User: What chemical problem does this site on the bacterial bleomycin resistance protein pose for a 63-residue minibinder?

Target: MEKLIEAVIPVLMSRDVAASLAFYEKLGFVEVFRDQADSPRYAAVARDGLELQLQWQDPSHWDHVLDRPVYRFYVSDVERAYAEFLRTGAIPASGSGPWCRPGDTPWGTREFHVRDPDGNGLQFYRAV

Starting binder: SKIREQGRALKEEALEILESLKAKGKPVPEKLLEAVKSWLEDGDFDPINADIARKAIAYYRKQ

The predicted pose of the binder on its target:
Amino acid sequence: MEKLIEAVIPVLMSRDVAASLAFYEKLGFVEVFRDQADSPRYAAVARDGLELQLQWQDPSHWDHVLDRPVYRFYVSDVERAYAEFLRTGAIPASGSGPWCRPGDTPWGTREFHVRDPDGNGLQFYRAV
Amino acid sequence: SKIREQGRALKEEALEILESLKAKGKPVPEKLLEAVKSWLEDGDFDPINADIARKAIAYYRKQ
Repeated sequence: MEKLIEAVIPVLMSRDVAASLAFYEKLGFVEVFRDQADSPRYAAVARDGLELQLQWQDPSHWDHVLDRPVYRFYVSDVERAYAEFLRTGAIPASGSGPWCRPGDTPWGTREFHVRDPDGNGLQFYRAV
Repeated sequence: SKIREQGRALKEEALEILESLKAKGKPVPEKLLEAVKSWLEDGDFDPINADIARKAIAYYRKQ
């Protein structure tokens, strides 16, 4: 059976695409391409058959602390993802938010939350 | 800024709903209530906290 829409590939804003590439490597993503070796402005990373792209955006036009979207990552095992990201340094050992470590939400998920260098919110979750 | 004003309003709405439910004896997770209370208007209200607040409002308004 053919699917008309086969994937959605988010393009995330980045103040420093090279730094973003290094961060997403800690999340187990592998670089697919970058537009140039030094000071890239556009790149893609992939993991487990899923792709994200990174595009430089002028930081004077957005607030990287408050003006970023949230992305949800449906994972097969929340605790294993958390442990991996702690080990690779994607997550600081000390955190203070309600889901800085894996926990159940009232609305039926188990999840933990990560912020990338540009303030994009990353939520790793599974329905429970 | 408008973003900061919106964040403050969102926090206040979430807190009103959660406190009202608690006052009525309804179950409200203490971890969530404490987190919303502790968010500073400028420093702690980022996209993840905003998302948590919106989900809490949507869920608990129906309780």

Model: The binder must cover a mixed surface. Target loops offer greasy side chains, including Leu66, Pro98, Trp99, Pro106 and Trp107, while strands present polar Arg72, His113, Arg115 and Gln123. The starting binder meets them mainly with its third helix. All structures and binding changes here are computational predictions, not observations.

User: Does a design with p.Asp51Glu, p.Ile52Leu and p.Tyr60Phe retain, exceed or fall short of the starting design's binding?

Model: It is predicted to fall far short. In the starting binder, Asp51 hydrogen-bonds to target Gln123, Ile52 nestles against Pro98, Trp99 and His113, and Tyr60 touches Pro106. The swaps look conservative, yet the variant has no reliable placement, and none can be blamed individually.

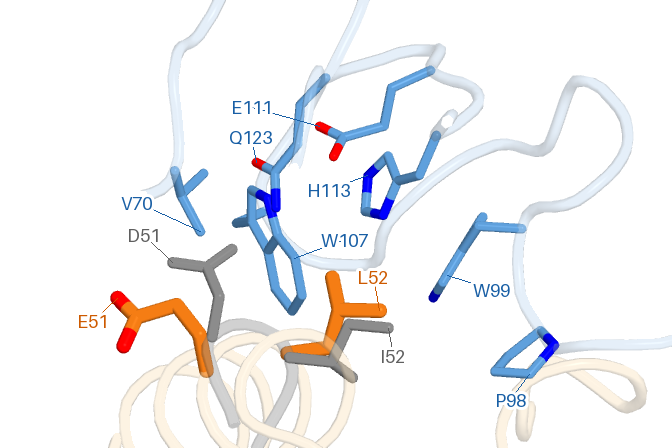
Binder swaps p.Ile52Leu and p.Asp51Glu near target Trp99, His113 and Gln123, with old side chains gray, new ones orange and target residues blue. In every panel, a dashed line is a polar contact in that particular model; the text follows the consensus of the predictions, so the two can differ.

User: True or false: p.Gly7Asn weakens binding.

Model: False; it is predicted to bind more strongly and becomes the incumbent. Neither residue at this first-helix position steadily touches the target. Elsewhere, binder Trp39 gains contact with target Pro98 and binder Asn49 hydrogen-bonds to Arg115, while binder Ile3 leaves Asp67. The benefit appears indirect, perhaps from altered helix packing.

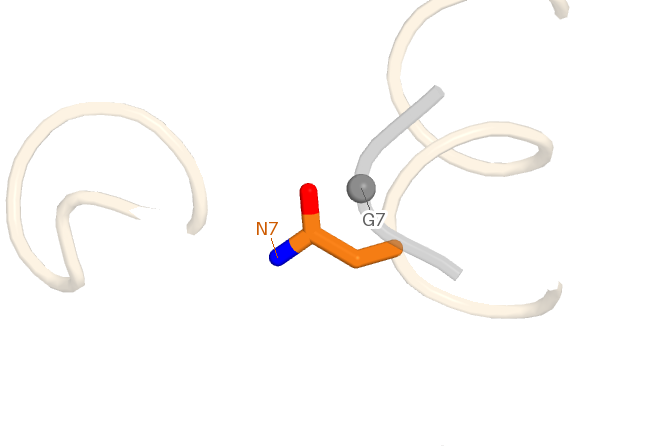
Binder swap p.Gly7Asn, with no target residue close enough to draw.

User: With p.Asn49Gln, p.Ile52Phe and p.Ala56Glu, would you call the result a stronger or weaker binder?

Model: Much weaker, by prediction. The incumbent's Asn49 bonds to target Arg115, its Ile52 meets Trp99 and His113, and its Ala56 lies against Trp107. The variant finds no dependable binding mode. Every swap adds bulk, so crowding is plausible, but their effects cannot be separated.

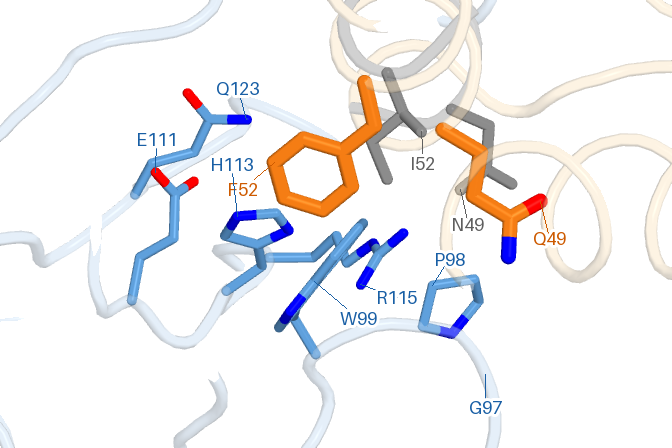
Binder swaps p.Ile52Phe and p.Asn49Gln, overlaid on the earlier pose, near target Trp99, His113 and Arg115.

User: Were the binder to carry p.Lys55Ile, how would it fare against the incumbent?

Model: Likely far worse. Binder Lys55 rests against target Trp107 but lies near Arg72, another positive charge. Isoleucine removes that apparent repulsion, yet its placement becomes uncertain. Lysine's long, flexible chain may cover the tryptophan in a way a short, branched one cannot.

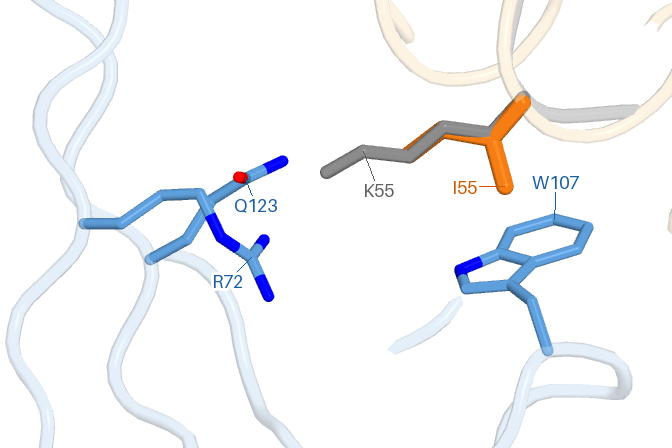
Binder swap p.Lys55Ile, overlaid on the earlier pose, near target Arg72, Trp107 and Gln123.

User: Does the p.Ala56Tyr design bind more tightly than the incumbent?

Model: No; predicted binding is far weaker. Binder Ala56 sets just a methyl group against target Trp107. Tyrosine could in principle stack with a tryptophan, but no convincing complex emerges, suggesting that there is too little room for a ring.

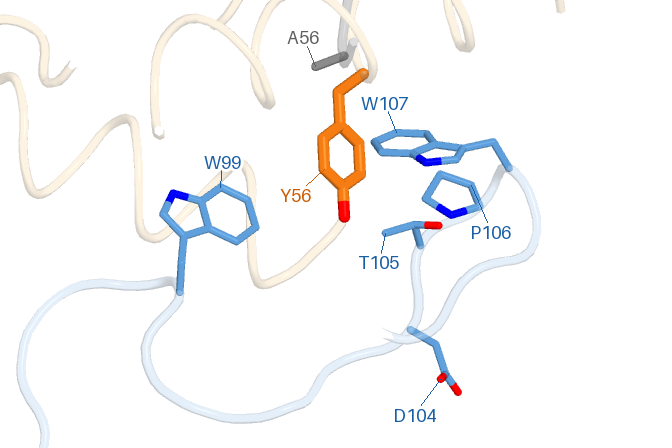
Binder swap p.Ala56Tyr near target Trp99, Pro106 and Trp107.

User: Does p.Pro47Ala retain, exceed or fall short of the incumbent's binding?

Model: It exceeds it in the prediction and is carried forward. Binder Pro47, at the start of the third helix, touches target Arg68 and Val70; alanine keeps only Arg68. Binder Asp51 now meets Val70, and binder Lys55 hydrogen-bonds to Gln123. The smaller residue may let the helix seat better.

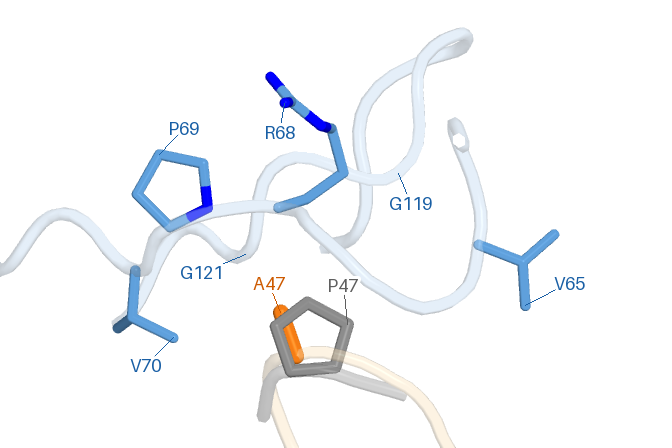
Binder swap p.Pro47Ala near target Arg68, Pro69 and Val70.

User: True or false: combining p.Lys55Arg, p.Tyr59Glu and p.Tyr60Phe weakens binding.

Model: True; predicted binding drops sharply. The incumbent's Lys55 contacts target Trp107 and Gln123, its Tyr59 covers Pro106 and Trp107, and its Tyr60 touches Pro106. The variant cannot be placed reliably. Trading an aromatic ring for a charge beside that greasy loop is a plausible cause, though untested alone.

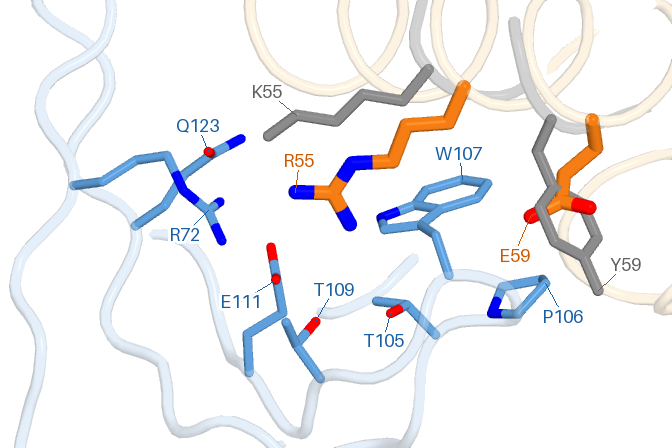
Binder swaps p.Lys55Arg and p.Tyr59Glu, overlaid on the earlier pose, near target Arg72, Pro106 and Trp107.

User: Would p.Ala47Val give a stronger or weaker binder?

Model: Weaker, as modelled. Valine keeps alanine's contact with target Arg68 and adds Val70, which proline also reached. Extra contact is not automatically helpful: a larger side chain here may prop the helix away from its best seating.

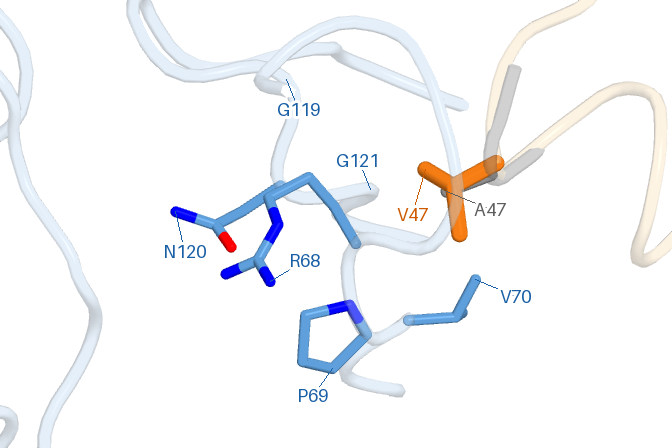
Binder swap p.Ala47Val near target Arg68, Val70 and Gly119.

User: How would a design carrying p.Ser1Asn, p.Ile48Thr and p.Lys55Leu fare against the incumbent?

Model: Likely much worse. Binder Ser1 only grazes target Leu66, whereas binder Ile48 lies across His113, Arg115 and Gly121, and binder Lys55 reaches Trp107 and Gln123. No trustworthy arrangement remains. Threonine makes a greasy contact smaller and more polar, and leucine cannot supply lysine's hydrogen bond; either could matter.

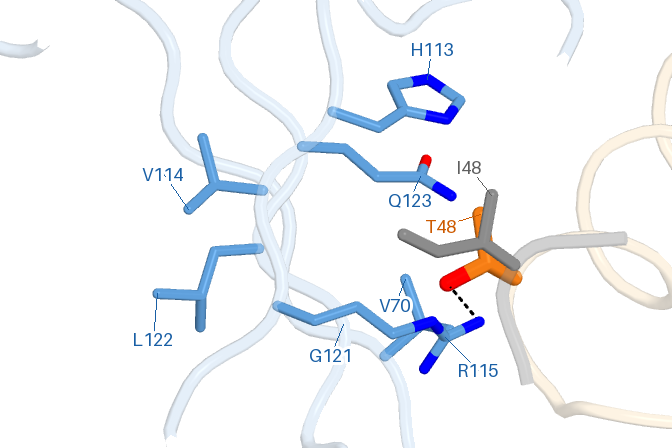
Binder swap p.Ile48Thr near target His113, Arg115 and Gly121.

User: Does p.Tyr60Glu make the binder grip more tightly?

Model: No; its computed binding is far weaker. Binder Tyr60 leans on target Pro106, and with glutamate the binding mode is unresolved. Aromatic rings pair well with proline, so a carboxylate probably makes a poor substitute against this nonpolar surface.

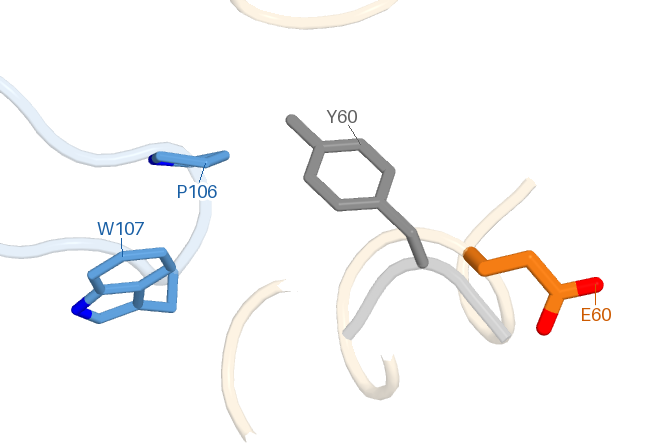
Binder swap p.Tyr60Glu near target Pro106 and Trp107.

User: Does p.Ala47Glu retain, exceed or fall short of the incumbent's binding?

Model: It falls far short in the prediction. Binder Ala47 touches target Arg68, so a salt bridge might seem available, but the glutamate design has no credible docking. Together with proline and valine, this suggests a cramped spot where small size matters more than complementary charge.

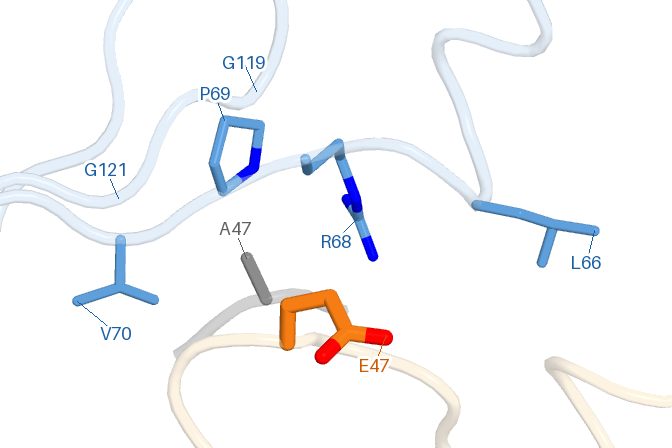
Binder swap p.Ala47Glu near target Arg68, Val70 and Gly119.

User: True or false: p.Ile48Trp makes a weaker binder.

Model: True; it is expected to be far weaker. Binder Ile48 fits against target His113, Arg115 and Gly121, where glycine's lack of a side chain allows a close approach. With tryptophan, no well-defined complex is predicted, probably because the indole does not fit that space.

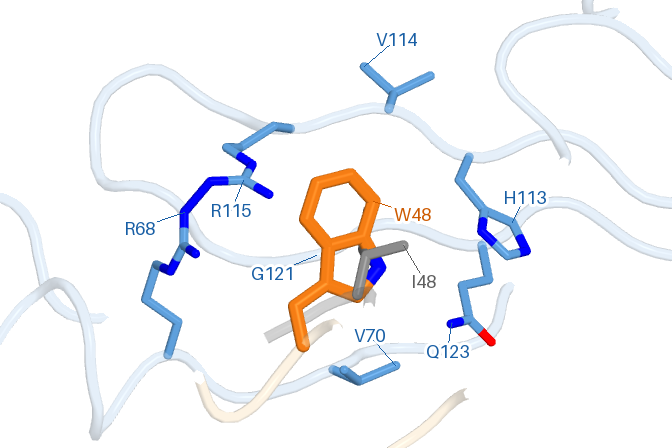
Binder swap p.Ile48Trp near target His113, Arg115 and Gly121.

User: Would you call a p.Ile48Met design stronger or weaker?

Model: Far weaker, according to the prediction. Methionine keeps isoleucine's contacts with target His113, Arg115 and Gly121. Binder Phe45 gains Leu66, binder Asp46 presses against Arg115, and binder Ala47 forms a backbone hydrogen bond with Val65, but binder Ala56 loses Trp107. The helix may tilt, suggesting that isoleucine's shape matters beyond its greasiness.

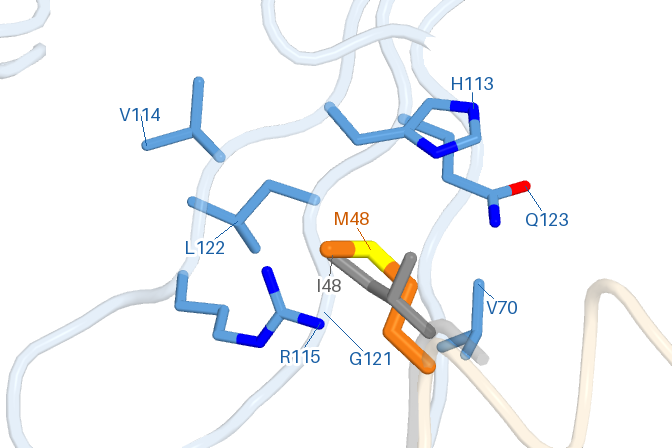
Binder swap p.Ile48Met near target Val70, His113, Arg115 and Gly121.

User: Were the binder to carry p.Ala35Val, how would it compare?

Model: Likely far worse than the incumbent. At this second-helix position, both alanine and valine touch target Pro98. Binder Lys31 gains contact with Trp99, but binder Trp39 loses Pro98. Valine's extra bulk may hold the loop away from that ring, and it also suits helices less well.

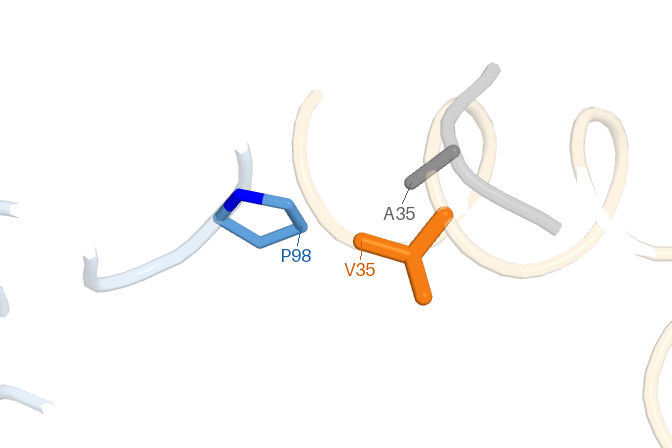
Binder swap p.Ala35Val beside target Pro98.

User: Does a design with p.Ile17Leu, p.Pro29Asp and p.Asp42His bind more tightly than the incumbent?

Model: Yes, it is predicted to, and it becomes the incumbent. Binder positions 17 and 42 make no lasting target contact before or after. In a binder loop, Asp29 settles against target Pro106, which Pro29 only brushed, and binder Leu32 regains contact with Trp107. Better coverage of that target loop may help, but no single swap can take the credit.

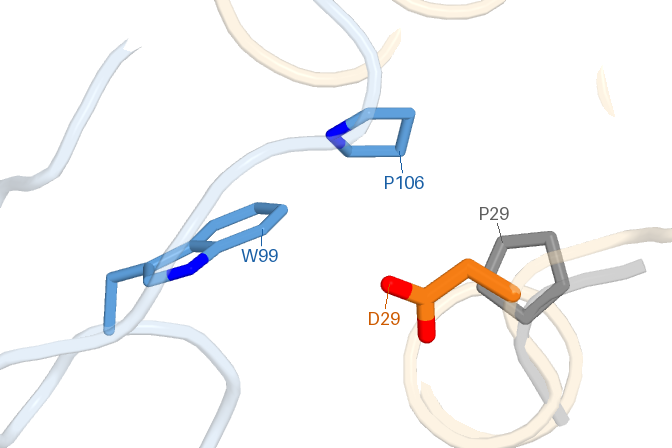
Binder swap p.Pro29Asp near target Trp99 and Pro106.

User: Do p.Ile3Ser, p.Asp46Glu and p.Ile48Val together retain, exceed or fall short of the incumbent's binding?

Model: They are predicted to fall far short. Binder Ser3 trades isoleucine's contacts with target Leu66 and Asp67 for a hydrogen bond to Asp67. Binder Glu46 keeps the Arg115 salt bridge and adds Val65, while binder Val48 keeps Arg115 but loses His113 and Gly121.

Elsewhere, binder Lys31 meets Pro98 and binder Ala47 bonds through its backbone to Val65, but binder Ala56 leaves Trp107. This resembles the shift with p.Ile48Met, though the swaps' contributions remain entangled.

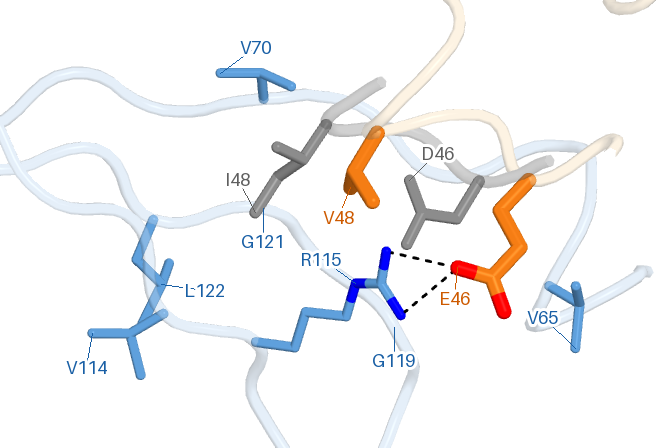
Binder swaps p.Ile48Val and p.Asp46Glu near target Val65, Arg115 and Gly121.

User: Which design comes out best overall?

Model: The one carrying p.Gly7Asn, p.Ile17Leu, p.Pro29Asp, p.Asp42His and p.Pro47Ala. It is predicted to bind far better than the start, with a confidently modelled interface.

Final binder: SKIREQNRALKEEALELLESLKAKGKPVDEKLLEAVKSWLEHGDFDAINADIARKAIAYYRKQ

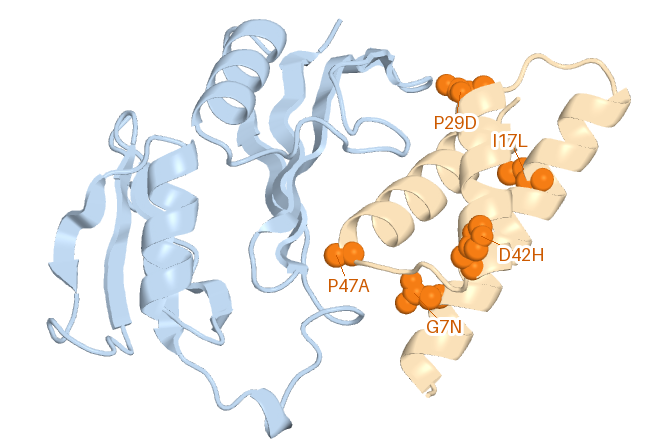
The final complex, with the target pale blue, the binder pale orange and side chains that differ from the start as orange spheres.

User: What does this target want from a binder?

Model: The predictions favor a closely fitting third helix. Binder position 48 does best with isoleucine against target His113, Arg115 and Gly121. Binder positions 47, 56 and, on the second helix, 35 favor alanine, facing Arg68, Trp107 and Pro98 respectively. Binder Lys55 is worth keeping for Trp107 and Gln123 despite nearby Arg72, as is Tyr60 for Pro106.

The best design also pairs binder Asp46 with target Arg115, Asp51 with Gln123, Ile52 with Trp99 and His113, and Tyr59 with Pro106 and Trp107, though none of these is changed in isolation. Binder Ile3, Arg4, Asp29, Leu32 and Trp39 cover the flanking target loops.

The predictions argue against enlarging those alanines, reshaping Ile48, shortening Lys55 to a branched hydrophobe, or putting glutamate at 47 or 60. They favor preserving this central fit and seeking gains through less bulk at 47 or changes outside the core contacts.